# Fitting an antibody Fv to a DeoR-family fructose operon repressor

This site poses a problem of polar recognition. Acidic and basic side chains lie among exposed backbone groups and small hydrophobic patches, and a binder must compensate for the water it displaces from them. The target is a DeoR-family transcriptional repressor of the fructose operon from Pseudomonadota, possibly a single domain of it.

Target sequence: MAEYFIRQFNVDKLILNAASIDVDRGLICTSSPVNASVARAMIDVSNRVIVVADHSKFTKSSLSVITRIEDVGVIVTDAGARGIIETVPEKLRKKFVIAH

Starting Fv: VH: EVQLQQSGAELVKAGASVKLSCPASGLTYTSYLMHWVKQRPEQGLEWIGRIYSTSGDIKFDPKFQGKATITADTSSNTAYLQLSSLTSEDTAVYYCARGINRSLKYWGQGTTLTVSS VL: DIQMTQSSSSFSVSLGDRVTITCKATEDIKNYLAWYQQKPGSAPRLLISGAKDLETGVPSRFSGSGSGKDYTLSITSLQTEDVATYYCQQGRSDPWTFGGGTKLEIK

Backbone model:
Amino acid sequence: MAEYFIRQFNVDKLILNAASIDVDRGLICTSSPVNASVARAMIDVSNRVIVVADHSKFTKSSLSVITRIEDVGVIVTDAGARGIIETVPEKLRKKFVIAH
Amino acid sequence: EVQLQQSGAELVKAGASVKLSCPASGLTYTSYLMHWVKQRPEQGLEWIGRIYSTSGDIKFDPKFQGKATITADTSSNTAYLQLSSLTSEDTAVYYCARGINRSLKYWGQGTTLTVSS
Amino acid sequence: DIQMTQSSSSFSVSLGDRVTITCKATEDIKNYLAWYQQKPGSAPRLLISGAKDLETGVPSRFSGSGSGKDYTLSITSLQTEDVATYYCQQGRSDPWTFGGGTKLEIK
Repeated sequence: MAEYFIRQFNVDKLILNAASIDVDRGLICTSSPVNASVARAMIDVSNRVIVVADHSKFTKSSLSVITRIEDVGVIVTDAGARGIIETVPEKLRKKFVIAH
Repeated sequence: EVQLQQSGAELVKAGASVKLSCPASGLTYTSYLMHWVKQRPEQGLEWIGRIYSTSGDIKFDPKFQGKATITADTSSNTAYLQLSSLTSEDTAVYYCARGINRSLKYWGQGTTLTVSS
Repeated sequence: DIQMTQSSSSFSVSLGDRVTITCKATEDIKNYLAWYQQKPGSAPRLLISGAKDLETGVPSRFSGSGSGKDYTLSITSLQTEDVATYYCQQGRSDPWTFGGGTKLEIK
């Protein structure tokens, strides 16, 4: 399995593209269970996780869960997400960064 | 919320074995790393090892190889630490902890093991 | 194995102090460094991961710095609830190892 080989590496920063971010459930998701499992292996060997997603990814999702918003370092998004970020619990809002 | 509800305190005779449990709740996925950490009275923290829940792959600190056995039961989301041939050096608090980003983020409350002669 | 050394086993501190706790590795750990706080009778609590990344819910008076072999935990404006033992931990290489701990005591 690819995840066995990934766990042999050290990664300083992981840049992770999310298929969806469900702010109500606090979840970061991807398209399939295999992709989710691979992403978690990469997170395990990474010092910090940076999630990148435009505002269109902030949706409720039935996709496979990678991890929780609480368990990533930062989420980089665009100005279209500003309103949704305000609905996020206060302790987690610091994780969101609006890029220009 | 992730919670690790470790088994209760144990008093066990030297030479025997003990199996400590770490049932987990609040998990959003079944693929995780569970670590075990030993803390003797008035001493620091010692990493024992870890298990990957899905594959059962284990890594140990070499000094615990042969002393400690780490297992996991994915159907109950419970990790186990078995210690064999107990001596007074095994008297300690044993923690389970979930690993994320090469760190230990979620900790159980600890199980106190006392080895009597 | 990578050994982690915290040079001071204890500090006598006063409320409001700036406290600096150091941690040294025997080899470059590439910022795979965590800091934990432990109060008597409780499990350790992760404060900082990746040498510098403050965990959710940890007060901003805590900060981490350093690189390579040398790392520092700083507490500005010490509070009563900060009286605890602090451990560093490297996650670069197996076996994972902890520093010996630094206990803060009110003078």

All structures and binding effects here are predicted; none come from measurements. Binder residues are marked HC (heavy chain) or LC (light chain), and unmarked residues belong to the target. Numbering runs sequentially along each chain and follows no antibody scheme. Each design is built on and compared with the best so far, called the incumbent.

## HC Ser31→Asp

Upon HC Ser31→Asp, the complex is predicted to form more readily. The serine, in CDR-H1, only grazes Arg40 on a target helix, whereas aspartate rests against it and forms a salt bridge. Nearby HC Tyr29 also gains contact with Ile66. The new charge pair probably explains the gain, and this design becomes the incumbent.

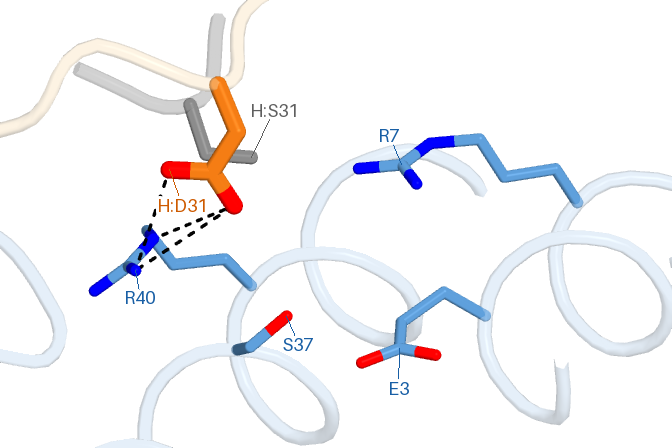
HC Ser31→Asp near Ser37 and Arg40, with the old side chain in gray, the new one in orange and target residues in blue. The close-ups each come from a single predicted structure, whose polar contacts are dashed; a bond that most other predictions lack is treated as absent in the text.

## HC Tyr29→Phe / HC Leu33→Ser / HC Asn101→Phe

Within the binding region, HC Tyr29→Phe / HC Leu33→Ser / HC Asn101→Phe strongly disfavors predicted binding. In the incumbent, HC Tyr29 lies against Arg40, Ile66 and Thr67, HC Leu33 touches Asp44, and HC Asn101 in CDR-H3 hydrogen-bonds to the backbone of Ile43 and Ser46. None of the replacements keeps a stable contact, and the binder shifts on the target. Phenylalanine cannot supply the amide's hydrogen bonds, but any of the mutations could contribute. The incumbent stays.

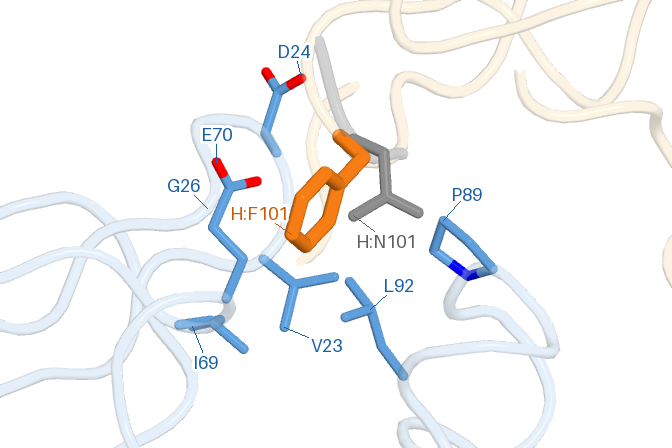
HC Asn101→Phe, with the old binder laid onto the new pose near Val23, Ile69, Glu70 and Leu92.

## LC Asn31→Gly / LC Arg92→Tyr / LC Asp94→Ser

According to the prediction, LC Asn31→Gly / LC Arg92→Tyr / LC Asp94→Ser makes the binder worse at holding the target. Glycine keeps the CDR-L1 backbone hydrogen bond to Asn47. In CDR-L3, tyrosine touches Asn10 as arginine does and adds a backbone hydrogen bond, while LC position 94 stays disengaged.

These local contacts do not explain the loss. Elsewhere, LC Asp53 stops packing against Arg48 and LC Lys52 comes close to that arginine, which may cause repulsion. The mutations are dropped.

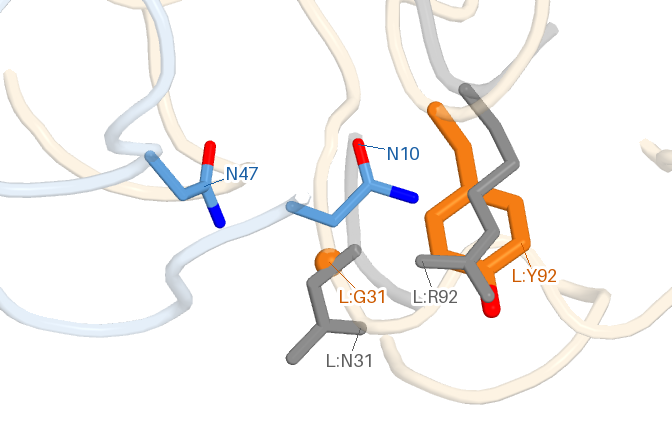
LC Arg92→Tyr and LC Asn31→Gly with Asn10 and Asn47.

## HC Tyr52→Gly / HC Tyr106→His / LC Tyr32→Trp

HC Tyr52→Gly / HC Tyr106→His / LC Tyr32→Trp, applied to the incumbent, is predicted to yield a far looser binder. The tyrosines combine packing with hydrogen bonding: HC Tyr52 in CDR-H2 at Arg7, HC Tyr106 in CDR-H3 at Arg68 and Asp71, and LC Tyr32 in CDR-L1 at Asn10, Asn47 and the Val11 backbone. The variant cannot be placed reliably, so its contacts are unknown. Disturbing widely separated supports together may be too much, and the incumbent stays.

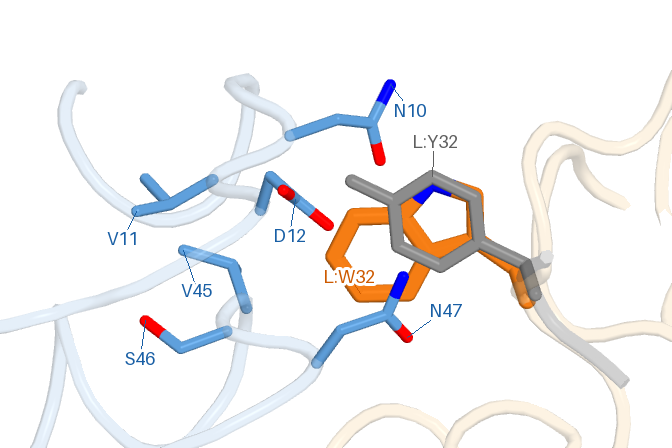
LC Tyr32→Trp beside Asn10, Val11, Val45 and Asn47.

## HC Arg102→Trp

With HC Arg102→Trp, computed binding goes down sharply. This CDR-H3 arginine hydrogen-bonds to Asn10 and the Phe9 backbone while leaning on Val45. Tryptophan still touches Val45 and bonds to its backbone, but loses the links to Phe9 and Asn10. That target loop appears to need the reach and hydrogen-bond donors of arginine, which is retained.

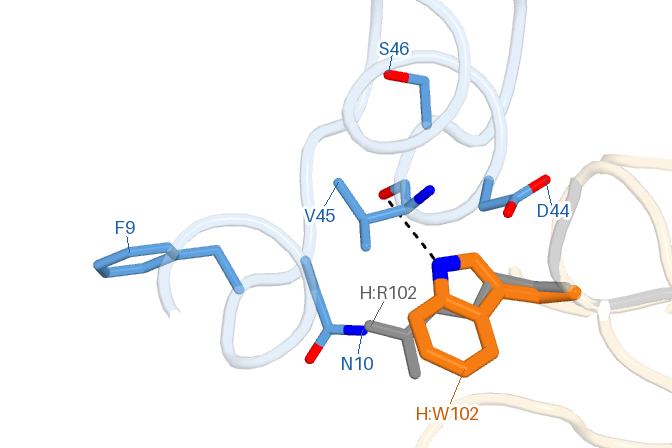
HC Arg102→Trp among Phe9, Asn10 and Val45.

## HC Tyr29→Gln / HC Asp31→Gln / HC Arg102→Ile

Upon HC Tyr29→Gln / HC Asp31→Gln / HC Arg102→Ile, the modelled complex forms far less readily. No dependable arrangement emerges for the variant. It lacks the ring that covers Arg40, Ile66 and Thr67, the charge that pairs with Arg40, and the donors that reach Phe9 and Asn10. Losing the arginine could be enough, though this design cannot separate the effects. None of the mutations is kept.

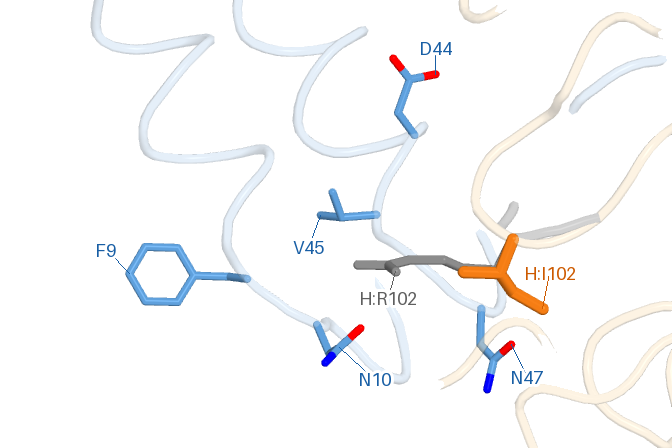
HC Arg102→Ile, laid onto the incumbent's pose near Phe9, Asn10 and Val45.

## HC Asn101→Asp

HC Asn101→Asp within CDR-H3 strongly disfavors predicted binding. The hydrogen bonds to the Ile43 and Ser46 backbone disappear, leaving aspartate only brushing its neighbors, and HC Asp31 loses its packing on Arg40.

Because the shape hardly changes, the cause is probably chemical. Asparagine can donate hydrogen bonds to backbone carbonyls, whereas a carboxylate cannot, and it also brings negative charge near Asp44 and Asp71. The incumbent stays.

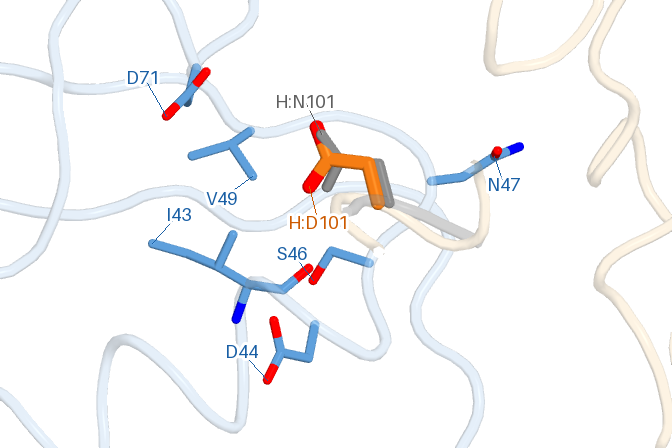
HC Asn101→Asp among Ile43, Asp44, Ser46 and Asp71.

## LC Arg92→Ala

According to the prediction, LC Arg92→Ala makes the binder about as good at holding the target as the incumbent. Arginine lies against Asn10, which alanine scarcely reaches. Elsewhere, HC Arg102 gains a backbone hydrogen bond with Asp44, while LC Asn31 loses its bond to Asn47 and HC Tyr29 leaves Ile66. The CDR-L3 arginine seems to contribute little, but alanine offers no advantage and is not kept.

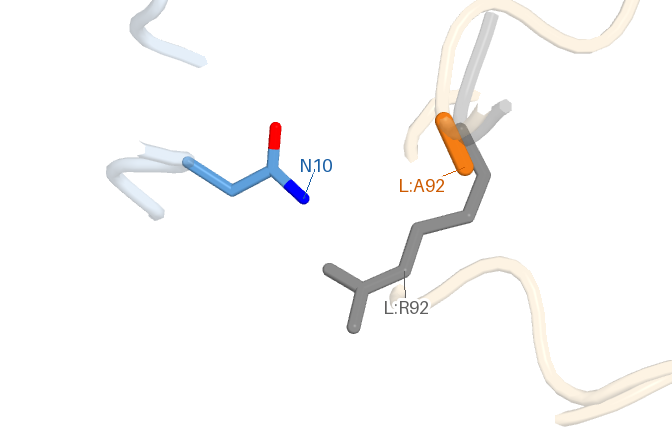
LC Arg92→Ala next to Asn10.

## HC Ile100→Leu / HC Tyr106→Asp / LC Tyr32→Ile

Applied to the incumbent, HC Ile100→Leu / HC Tyr106→Asp / LC Tyr32→Ile yields a much looser predicted binder. Leucine preserves the CDR-H3 contact with Asp71. HC Asp106 forms a salt bridge with Arg68 but gives up the tyrosine's hold on Asp71. LC Ile32 keeps Asn10 and loses Asn47 and the Val11 backbone.

HC Arg98 also pairs with Asp71, though it comes near the like charge of Arg68. The new salt bridges apparently cannot make up for the lost aromatic contacts, and the design is set aside.

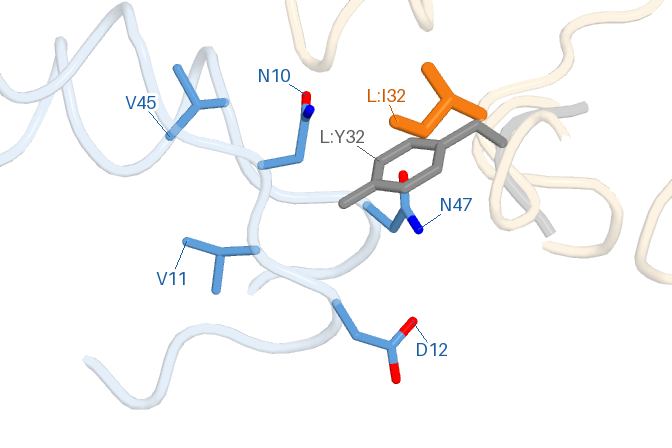
LC Tyr32→Ile with Asn10, Val11 and Asn47.

## HC Tyr29→Asp / HC Arg102→Tyr

With HC Tyr29→Asp / HC Arg102→Tyr, expected binding falls steeply. The variant has no trustworthy placement, so nothing shows whether the aspartate pairs with Arg40. Plausibly it is too small and polar to cover Ile66 and Thr67, while tyrosine cannot reproduce the arginine's bonds to Phe9 and Asn10. The incumbent stays.

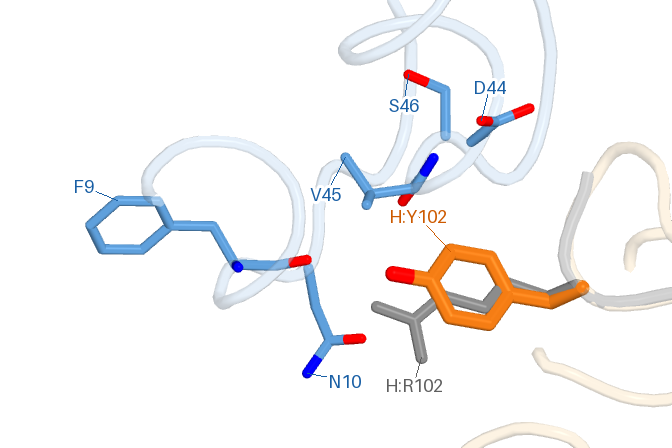
HC Arg102→Tyr, laid onto the incumbent's pose beside Phe9, Asn10 and Val45.

## HC Asn101→Gln / LC Arg92→Tyr

Upon HC Asn101→Gln / LC Arg92→Tyr, the complex is computed to form more readily. Glutamine trades the asparagine's hydrogen bonds for packing against Ile43 and Val49, and tyrosine maintains the contact with Asn10. LC Tyr32 gains a bond to the Val45 backbone, although some packing on Arg40, Arg48 and Ile66 is lost.

Glutamine's extra methylene may let a neutral amide reach hydrophobic surface. That is a reasonable explanation, but neither mutation is tested alone. Both enter the new incumbent.

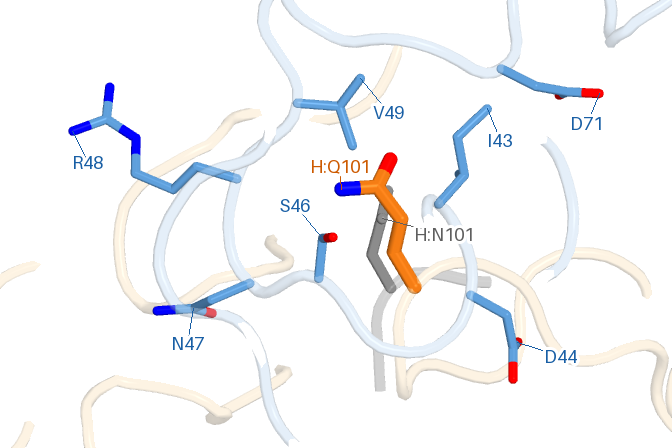
HC Asn101→Gln among Ile43, Ser46 and Val49.

## HC Tyr29→Trp / HC Ile100→Asp / LC Thr56→Asp

Within the binding loops, HC Tyr29→Trp / HC Ile100→Asp / LC Thr56→Asp heavily disfavors modelled binding. In the incumbent, HC Tyr29 touches Arg40 and Thr67, and HC Ile100 touches Asp71. LC Thr56 in CDR-L2 sits against Glu70 and Lys91 and hydrogen-bonds to Lys95. The variant's position is uncertain, so repulsion from Glu70 and Asp71, or crowding by tryptophan, remains conjecture. The mutations are dropped.

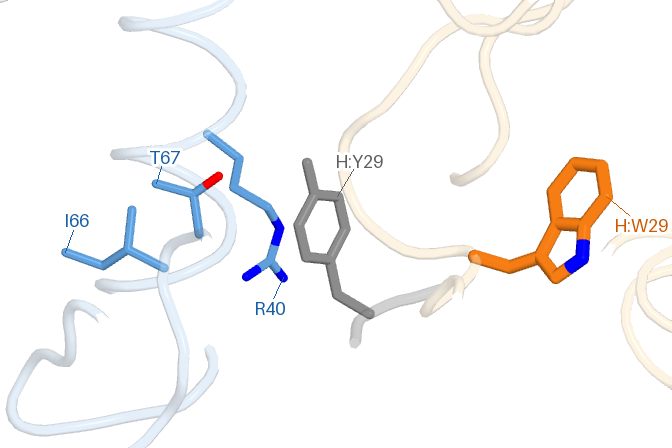
HC Tyr29→Trp, laid onto the incumbent's pose against Arg40, Ile66 and Thr67.

## HC Lys105→Arg

According to the prediction, HC Lys105→Arg leaves the binder essentially no better or worse at holding the target. This CDR-H3 position keeps its salt bridge with Asp71, now also packs against it, and moves its hydrogen bond from the Glu70 backbone to that of Asp71. Hydrogen bonds gained at Asp44 and Ser46 may be offset by packing lost from HC Leu33, HC Ile100 and HC Gln101. The incumbent is unchanged.

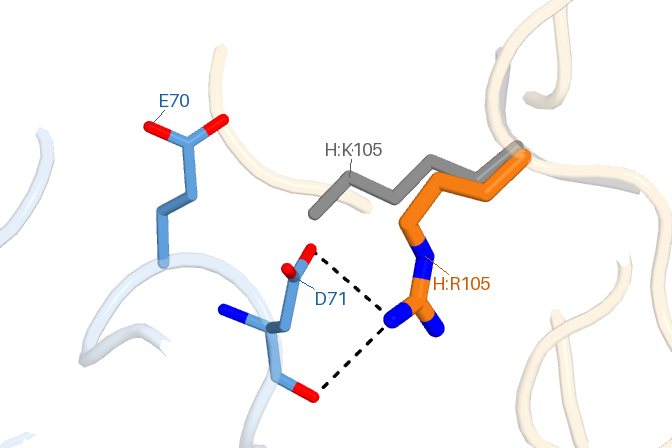
HC Lys105→Arg beside Glu70 and Asp71.

## LC Lys52→Asp

LC Lys52→Asp yields a binder predicted to be roughly equivalent to the incumbent. The CDR-L2 lysine has no lasting target contact, whereas aspartate forms a salt bridge with Arg48. LC Asp53 already offers that arginine a partner, so another acid may barely repay the cost of shedding water. The mutation is not carried forward.

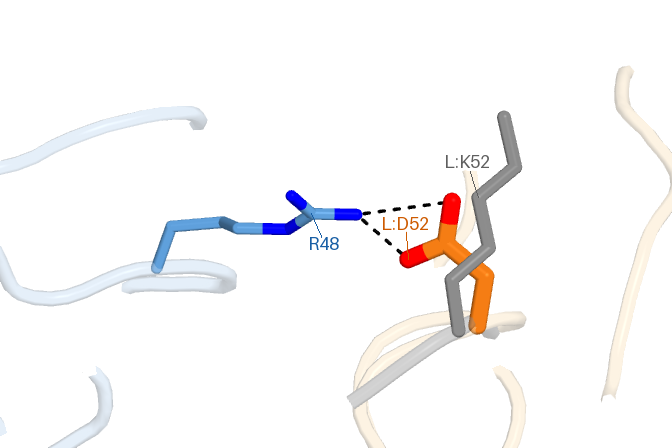
LC Lys52→Asp with Arg48.

## HC Thr28→Val / HC Lys105→Arg / LC Tyr32→Phe

With HC Thr28→Val / HC Lys105→Arg / LC Tyr32→Phe, predicted binding goes up. In CDR-H1, valine replaces a hydroxyl with a methyl and extends the contact from Arg68 to Leu27 and Val65. Arginine again grips Asp71. Phenylalanine loses the hydrogen bonds to the Val11 and Val45 backbone but stays against Asn10 and Asn47. Elsewhere, the HC Gly26 backbone bonds to Arg68, and HC Tyr106 switches from Arg68 to Glu70.

Since the arginine mutation is about neutral alone, a better hydrophobic fit by valine is a plausible contributor, though it is not isolated. All three mutations are kept.

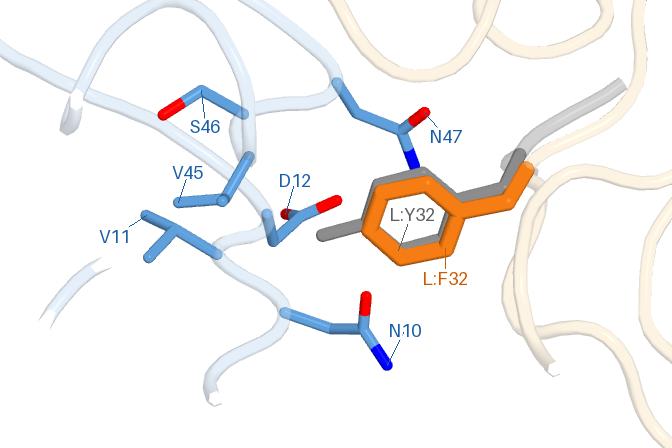
LC Tyr32→Phe among Asn10, Val11, Val45 and Asn47.

## The resulting Fv

The best design carries HC Thr28→Val / HC Ser31→Asp / HC Asn101→Gln / HC Lys105→Arg / LC Tyr32→Phe / LC Arg92→Tyr. It is predicted to bind far better than the starting Fv, and its interface is modelled with confidence.

Final sequence: VH: EVQLQQSGAELVKAGASVKLSCPASGLVYTDYLMHWVKQRPEQGLEWIGRIYSTSGDIKFDPKFQGKATITADTSSNTAYLQLSSLTSEDTAVYYCARGIQRSLRYWGQGTTLTVSS VL: DIQMTQSSSSFSVSLGDRVTITCKATEDIKNFLAWYQQKPGSAPRLLISGAKDLETGVPSRFSGSGSGKDYTLSITSLQTEDVATYYCQQGYSDPWTFGGGTKLEIK

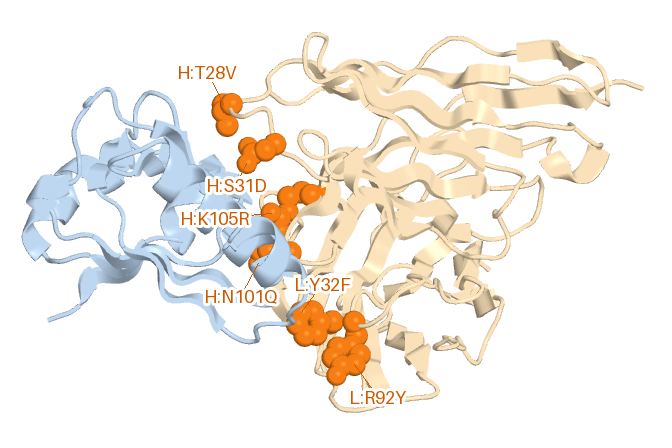
The whole final complex, with the target in pale blue, the binder in pale orange and side chains that differ from the start as orange spheres.

## What this target wants

The predictions favor an interface centered on CDR-H3. The clearest preferences are arginine at HC 102, reaching Phe9 and Asn10, and a neutral amide at HC 101, where glutamine meets Ile43 and Val49. HC 105 can pair with Asp71 through either lysine or arginine. In CDR-H1, aspartate at HC 31, facing Arg40, is the only gain traced to a single mutation.

Combined mutations give less certain support to valine at HC 28, tyrosine at HC 29 and HC 106, and a six-membered aromatic ring at LC 32, whose hydroxyl appears dispensable. LC 52 and LC 92 tolerate change.

The predictions argue against an acid at HC 101, against aromatic or branched replacements for HC Arg102, and against replacing several interface tyrosines at once with differently shaped residues. An added salt bridge does not guarantee better predicted binding, particularly when it costs existing packing or hydrogen bonds.